# Fitting a Two-Helix Minibinder to a DUF2190 Protein

A tryptophan on one strand marked the binding site of this target, a DUF2190 family protein from Actinomycetes. Around it lay valines, a leucine, glycines and charged side chains, against which a 69-residue minibinder set two helices and their connecting loop. All structures and binding effects described here were predicted by computation, and none was measured in a laboratory.

Target sequence: MANLTASKADERQEGVLIDVALAAVKVFKGANVSFNAAGYAKGSSDTASENFAGVAMETVDNSAGAAGDKVIRIWREGVSSMAATGATQAWVGQDVYAVDDQTVALAATTTNDVKVGKVVGFVSATEVRVKI

Starting binder sequence: QESPKEKFDRLTDELERKIDEDKAKLKNFNYGADIPEAREPRRLLAEIEEHERNVYMPWEEREYERRNQ

A model of the two together, with the target as the first chain:
């Protein structure tokens, strides 16, 4: 691998809604979505070598296919309500990490620290608002 | 003028800055309390969520459709 030695042509895709290739799984609308180690989207979890991708705009079922057979449309930006356990007002301003496809926690509670976003609002011990 | 995305970015950046500032200044950081420092962040979050739901998301959906025709 080598660094660039000249400018390259820059083709950019713009937009907050994007289509990403889906693993051999089903993902429900509203789920937090991460890329697995192979680069395919799935419902978020506390899993090594994964990166948060966004929030699913639609339900797509690729559970009977091979990874990449379908795409799923996701939001890359937004403020979403997410489930939590033992949340407090002090969570506001802190980063949160995936527990499952709807639940987040502070770094101390998670193992693989798949960062989802920052808490911008406290609703209750079981619900926070997160900017992704 | 400012696009729906630019407004979302501006408002969320402003909210994050206020959160950071208040966490640094307040001994007992608690936006859940009825204190003067909590009023603007609460209002700003409400404005962000209203803008996102009613303006930004519909606008981006139309932009997505335009890009993918």
């Amino acid at each position: 691998m080598a660094n660039l030695t000249a400018s390259k042509a820059d083709e950019r895709q713009e937009g907050v809604l994007i289509d990403v290739a889906l693993a051999a799984v089903k993902v429900f609308k509203g789920a937090n979505v991460s890329f697995n180690a192979a680069g395919y989207a799935k419902g978020s979890s506390d899993t090594a070598s994964e990166n948060f991708a966004g929030v699913a705009m639609e339900t797509v079922d690729n559970s009977a296919g091979a990874a990449g057979d379908k795409v799923i449309r996701i939001w890359r930006e937004g403020v979403s309500s997410m489930a939590a356990t033992g949340a407090t007002q002090a969570w506001v301003g802190q980063d949160v990490y995936a527990v499952d496809d709807q639940t987040v926690a502070l770094a101390a509670t998670t193992t693989n620290d798949v960062k989802v976003g920052k808490v911008v609002g406290f609703v209750s011990a079981t619900e926070v608002r997160v900017k992704i | 003028q400012e696009s729906p995305k630019e407004k979302f970015d501006r408002l969320t950046d402003e909210l994050e800055r206020k959160i950071d500032e208040d966490k640094a200044k307040l001994k007992n950081f608690n936006y859940g309390a009825d204190i003067p420092e909590a009023r603007e962040p609460r209002r700003l979050l409400a404005e962000i969520e209203e803008h996102e739901r009613n303006v930004y998301m519909p606008w981006e959906e139309r932009e997505y459709e335009r890009r993918n025709q």

The binder's first helix ran from the target's Val16 past Val79 to Val120 and Val92. Its loop reached the target's Gln89, and its second helix returned past Arg129 to Trp75 and Leu17. Each step applied a group of substitutions to the working design, meaning the strongest predicted binder up to that point, and was judged against it.

## The two helices and the connecting loop

Step 1 changed Phe8 to Leu and Glu60 to Arg, which was predicted to weaken binding greatly. No reliable bound arrangement emerged, so only the old contacts offered clues. Phe8, in the first helix, had covered the target's Gly78 and Val79. Glu60, in the second, had lain against Trp75 and hydrogen-bonded to the backbone of Val16 and Leu17. Glutamate can accept hydrogen bonds from backbone NH groups, a role arginine's side chain cannot fill.

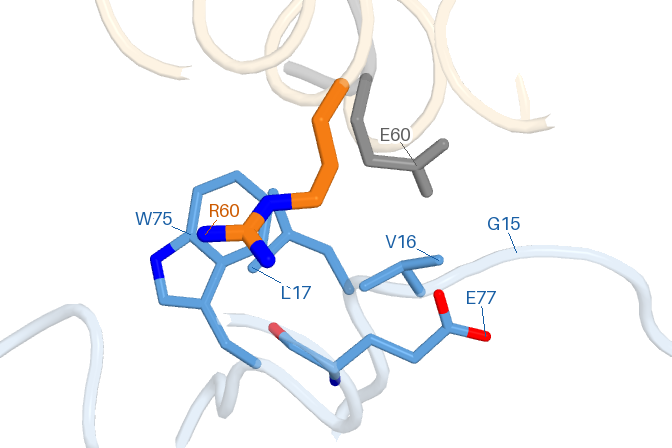
Glu60 to Arg, overlaid on the earlier pose near the target's Val16, Leu17 and Trp75, with the old side chain gray, the new one orange and target residues blue. Throughout, dashed lines are the polar contacts of just the one model drawn; the discussion ignores those that don't recur across predictions.

In step 2, Lys23 to Gln and Tyr31 to Phe were predicted to weaken binding. Lys23, in the first helix, had hydrogen-bonded to the target's backbone at Ala90 and Val92, but the shorter, neutral glutamine held only Val92. Loop position 31 remained marginal, while its neighbors Phe29, Asn30 and Gly32 lost their hold on the target's Val92 and Gln89. Either substitution could have loosened this end.

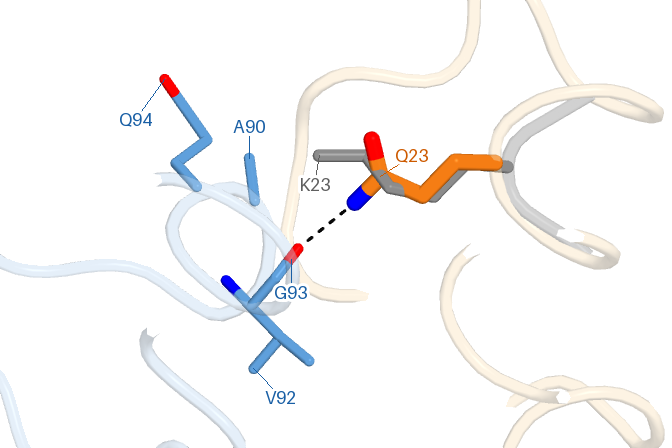
Lys23 to Gln beside the target's Ala90 and Val92.

Step 3 combined Phe8 to Tyr, Phe29 to Leu and Met57 to Arg, and predicted binding fell sharply. The complex could not be modelled with confidence. The original side chains had made nonpolar contacts with the target's Val79, Val92 and Trp75, respectively, so an added hydroxyl, a lost ring or a new charge might each have been costly.

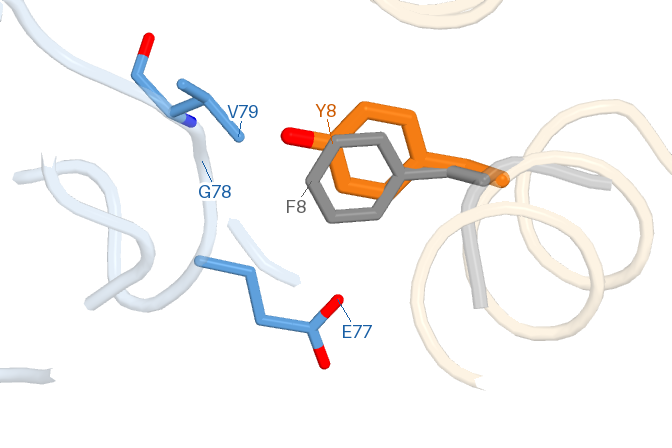
Phe8 to Tyr, overlaid on the earlier pose near the target's Glu77, Gly78 and Val79.

Glu16 to Asp and Glu60 to Met, in step 4, were predicted to weaken binding. In the first helix, Asp16 kept the salt bridges to the target's Lys118 and Lys131 but no longer nestled against them. Met60 still touched Val16, Leu17 and Trp75 without hydrogen-bonding to the backbone, and the binder's Arg67 lost its packing against Glu14. Nonpolar bulk at position 60 seemed an incomplete replacement for a carboxylate.

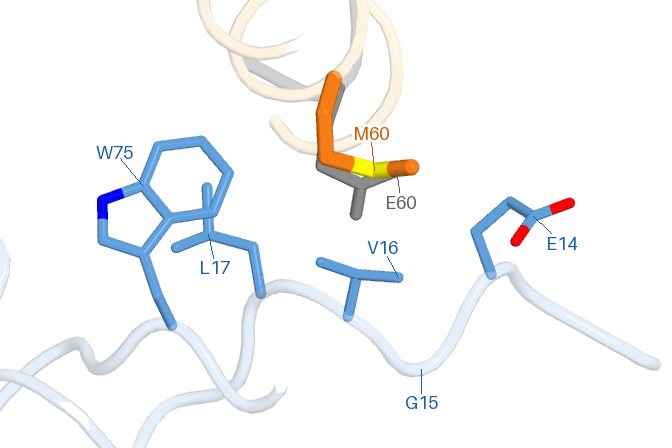
Glu60 to Met among the target's Glu14, Val16, Leu17 and Trp75.

Step 5 introduced Lys5 to Pro and Ile19 to Leu, with a large predicted loss of binding and no dependable model of the complex. Lys5 had touched the target's Val16 and paired with Glu77. Proline lacks that charge and can disturb a helix. Ile19 had fitted against the target's Val92 and Val120, where leucine's different branching may also have mattered.

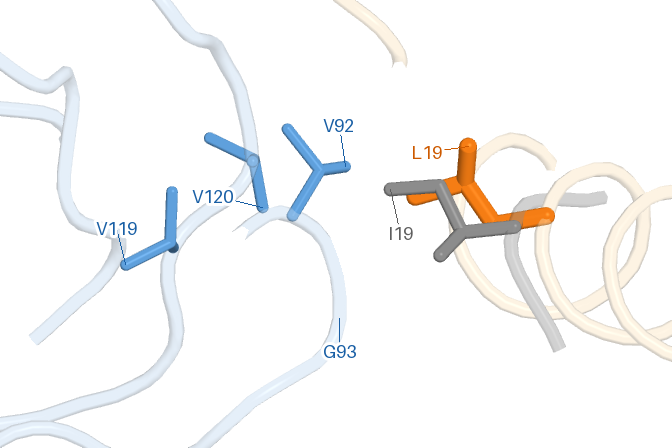
Ile19 to Leu, overlaid on the earlier pose near the target's Val92 and Val120.

For step 6, Asp9 to Gly, Leu45 to Phe and Glu49 to Gly were predicted to weaken binding severely, leaving the binder's placement uncertain. Asp9 had sat near the target's like-charged Glu77, so removing it might have relieved repulsion. However, Leu45 had rested against Val120, and Glu49 had formed a salt bridge with Arg129. Glycines in both helices could also have destabilized the fold.

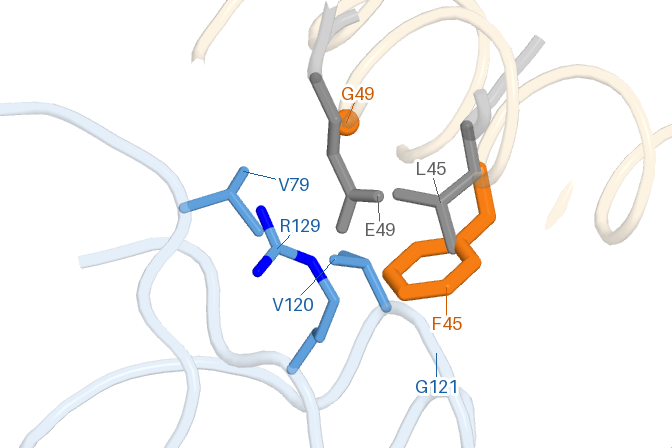
Leu45 to Phe and Glu49 to Gly near the target's Val79, Val120 and Arg129.

Step 7 brought together Leu15 to Met, Glu49 to Ile and Glu60 to Asp, and binding was predicted to weaken greatly. No trustworthy pose was obtained. Leu15 had contacted the target's Val120 from the first helix, and isoleucine could not supply Glu49's charge to Arg129. Aspartate preserved the charge at position 60 but may have been too short to reach the target's backbone.

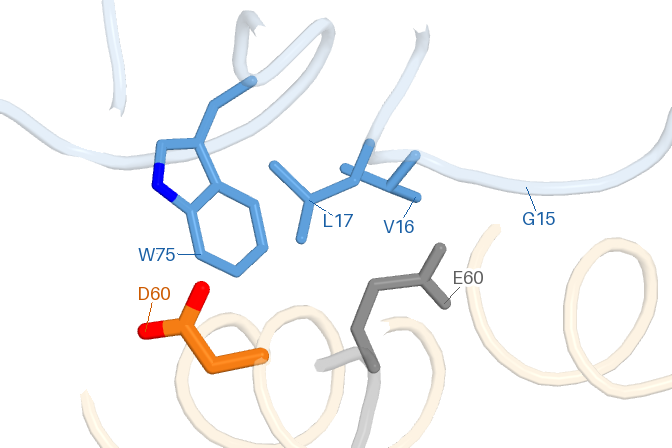
Glu60 to Asp, overlaid on the earlier pose near the target's Val16, Leu17 and Trp75.

## The second helix and the surface around Trp75

In step 8, Asn30 to Gln and Glu52 to Gln were predicted to strengthen binding, and both entered the working design. Loop residue 30 gave up its contact with the target's Gln89. Gln52, like the glutamate before it, lay against Gly78 and hydrogen-bonded to Val79's backbone. Elsewhere, the binder's Glu16 and Arg67 lost packing against Lys118 and Glu14. The contacts did not explain the gain, although a neutral amide may have been easier to bury near the target's acidic Glu77.

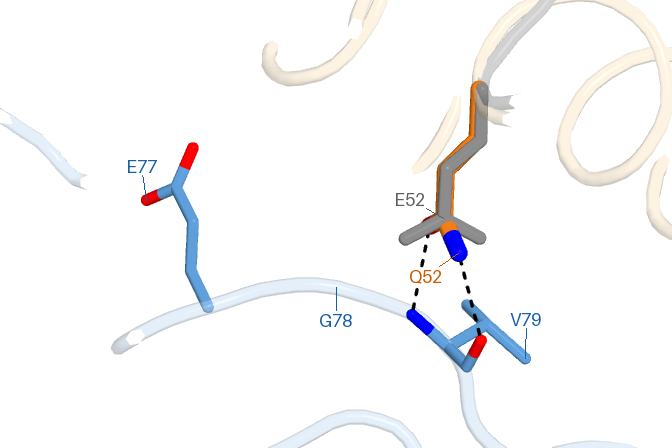
Glu52 to Gln beside the target's Glu77, Gly78 and Val79.

Step 9 paired Ala46 to Asp with Glu60 to Ile and was predicted to weaken binding. Position 46 made no lasting contact in either form. Ile60 still met the target's Val16 and Leu17 but lost Trp75 and the hydrogen bond to Val16's backbone. The binder's Lys5 also left Val16, while Arg67 gained a bond to Glu14's backbone. The result again suggested that position 60 needed reach and a polar tip.

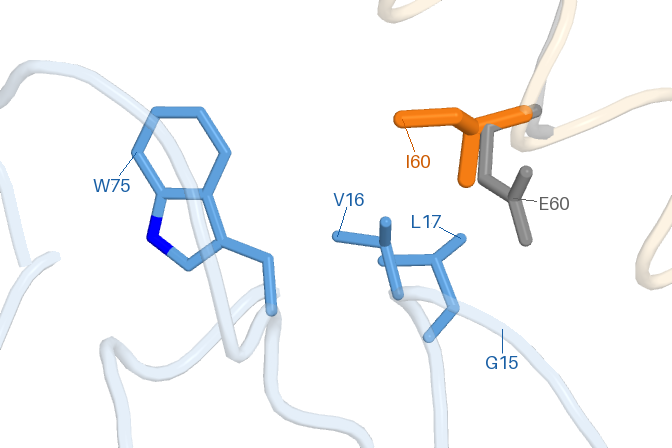
Glu60 to Ile beside the target's Val16, Leu17 and Trp75.

Leu26 to Met, Asn28 to Asp and Tyr56 to Phe made up step 10, which was predicted to strengthen binding and became the working design. Neither loop position engaged the target consistently. Tyr56 had leaned on the target's Trp75 and hydrogen-bonded to Glu77. Phenylalanine gave up that bond, kept Trp75 and added Val16, plausibly a better nonpolar fit, though its contribution was not isolated. The binder's Glu16 meanwhile shifted its packing from Lys131 to Lys118.

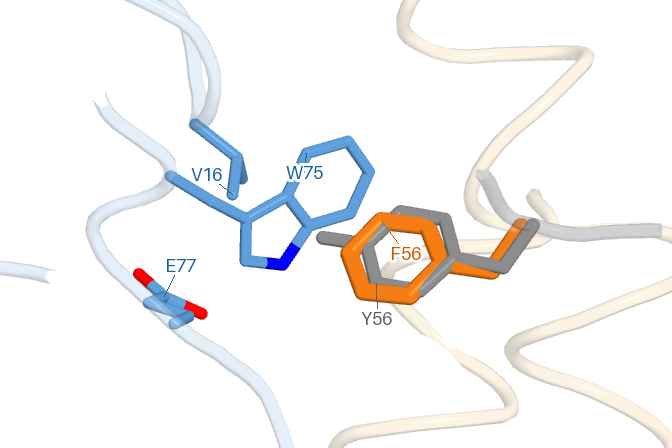
Tyr56 to Phe among the target's Val16, Trp75 and Glu77.

Step 11 changed Glu49 to Trp, Glu60 to Ile and Tyr64 to Asp, and predicted binding dropped steeply. Trp49 touched the target's Val79 and Arg129 but forfeited the salt bridge. Ile60 lost the backbone hydrogen bonds and Trp75, from which Phe56 also withdrew. Tyr64, late in the second helix, had spanned the target's Leu17, Asp19 and Arg73, hydrogen-bonding to Asp19. Asp64 kept Leu17 and formed a salt bridge with Arg73, but the gains evidently did not offset the combined losses.

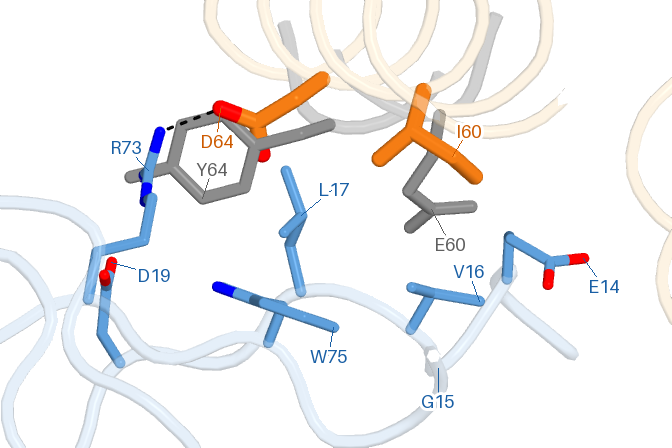
Glu60 to Ile and Tyr64 to Asp near the target's Val16, Leu17, Asp19, Arg73 and Trp75.

## The loop and the aromatic contacts

In step 12, Lys27 to Pro and Pro41 to Leu were predicted to strengthen binding greatly, and both were carried forward. Neither position held the target before or after. Yet the binder's Tyr31 gained contacts with the target's Gly121 and Phe122, and Phe8 reached Lys131, while Glu16 lost its salt bridges to Lys118 and Lys131. The effect was probably indirect: proline may have stiffened the loop, and replacing a proline with leucine may have regularized the second helix.

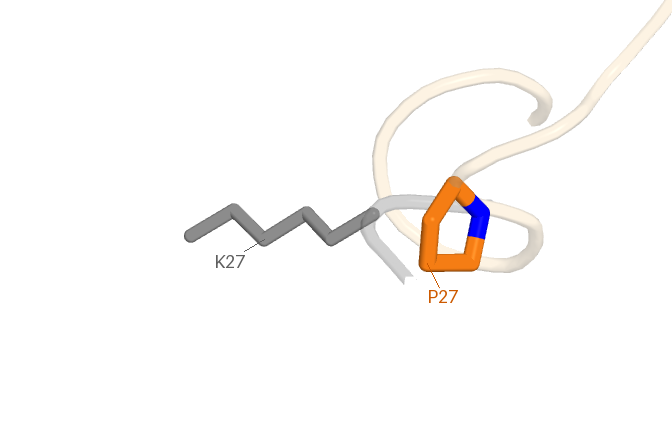
Lys27 to Pro, with no target residue close enough to be drawn.

Tyr31 to His, Ile48 to Met and Phe56 to Leu, in step 13, were predicted to weaken binding substantially. Tyr31 had covered the target's Val92, Gly121 and Phe122 and bonded through its backbone to Gln89, whereas histidine made no persistent contact. Leu56 likewise let go of Val16 and Trp75. Met48, in the second helix, settled against Val79, but Phe8 lost Val79 and Lys131. The smaller side chains at 31 and 56 apparently could not replace the larger rings.

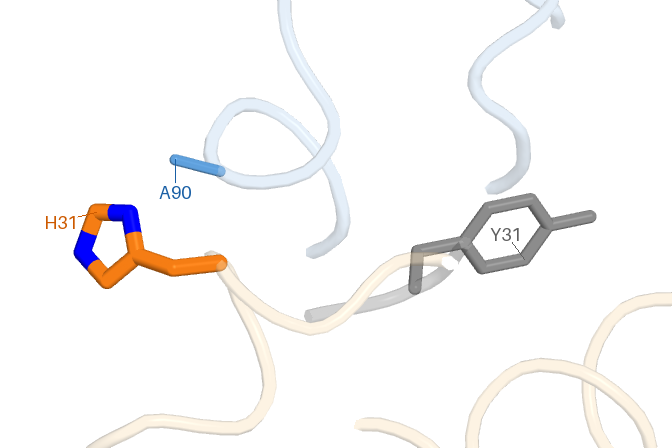
Tyr31 to His near the target's Ala90, with the old binder overlaid on the new pose.

Step 14 combined Phe8 to Tyr with Tyr64 to Asn, for a large predicted weakening of binding. Tyr8 stayed against the target's Gly78 and hydrogen-bonded to its backbone but lost Val79 and Lys131. Asn64 only grazed Leu17 and Arg73 and no longer bonded to Asp19. The binder's Glu60 and Arg67 also lost their bonds to Leu17's backbone, suggesting that this end of the helix had loosened, even as Glu16 regained its salt bridges.

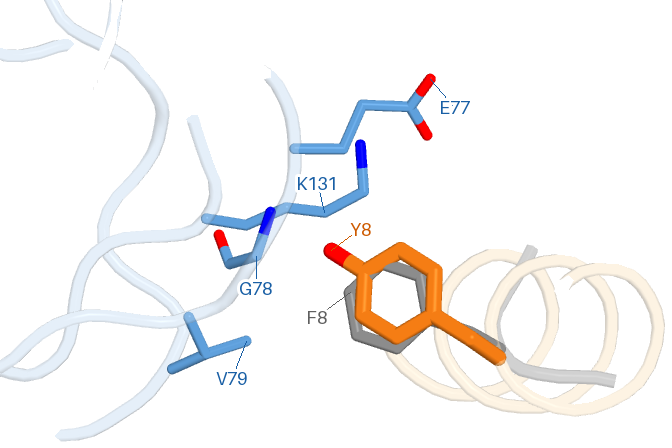
Phe8 to Tyr near the target's Gly78, Val79 and Lys131.

With Leu15 to Trp, Glu49 to Met and Phe56 to Tyr, step 15 was predicted to weaken binding markedly. Trp15 kept the target's Val120 and added Val92, but Ile19 lost Val120 and Phe8 lost Val79 and Lys131, as though the bulky ring had displaced the first helix. Met49 touched Val79 and Arg129 without a salt bridge. Tyr56 recovered the hydrogen bond to Glu77 and surrendered Val16, reversing the exchange of step 10.

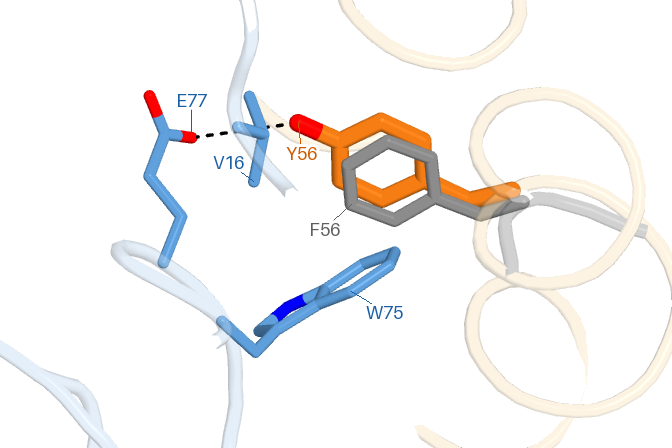
Phe56 to Tyr among the target's Val16, Trp75 and Glu77.

Step 16 introduced Phe8 to Leu and Tyr64 to Asp, which were predicted to weaken binding greatly. Leu8 merely brushed the target's Glu77 and Gly78, losing Val79 and Lys131, and Asp64 scarcely reached Leu17 and Arg73. The binder's Glu60 left Trp75, and Arg67 lost its bond to Leu17's backbone. Glu16's salt bridges returned, but again they did not appear to compensate for lost aromatic contact.

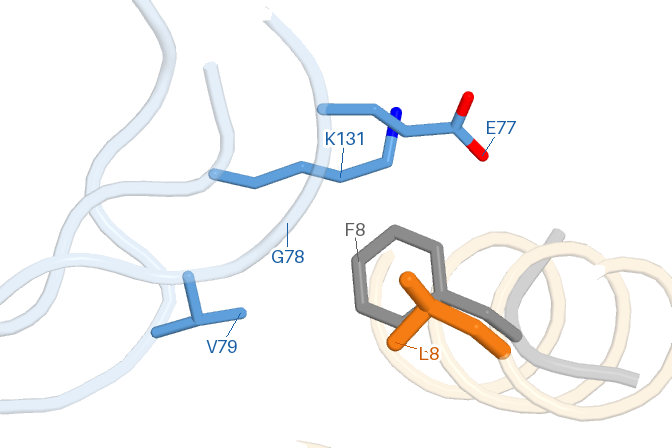
Phe8 to Leu near the target's Glu77, Gly78, Val79 and Lys131.

## What the target asked of a binder

The design from step 12 was the best overall, with a confidently modelled interface and far stronger predicted binding than the start. It carried Leu26 to Met, Lys27 to Pro, Asn28 to Asp, Asn30 to Gln, Pro41 to Leu, Glu52 to Gln and Tyr56 to Phe.

Final binder sequence: QESPKEKFDRLTDELERKIDEDKAKMPDFQYGADIPEARELRRLLAEIEEHQRNVFMPWEEREYERRNQ

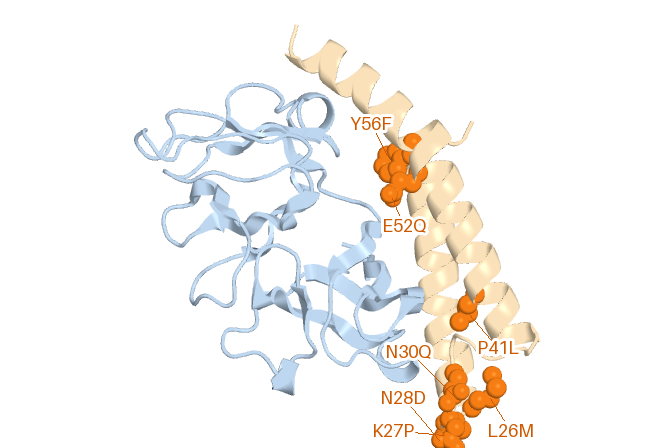
The final complex, with the target pale blue, the binder pale orange and side chains that differ from the start shown as orange spheres.

Because substitutions always came in groups, each single-position preference remained an inference. The predictions favored large aromatic rings on the binder: Phe8 over the target's Gly78 and Val79, Tyr31 against Val92, Gly121 and Phe122, Phe56 against Val16 and Trp75, and Tyr64 across Leu17, Asp19 and Arg73. The binder's Leu15, Ile19 and Leu45 supplied medium-sized nonpolar side chains around Val120, and its Met57 flanked Trp75.

The favored polar groups had the length to reach specific target partners: Glu60 for the backbone of Val16 and Leu17, Gln52 for that of Val79, and Lys23 for that of Ala90 and Val92. Glu49 paired with the target's Arg129, and Lys5 with Glu77. Proline at 27 together with leucine at 41 was favored despite making no direct contact.

The predictions argued against shrinking the aromatic residues, adding a hydroxyl at 8 or 56, enlarging the side chains around Val120, replacing Glu49 or Glu60, putting glycine or proline into the helices, and trading aromatic contact for salt bridges at Glu16.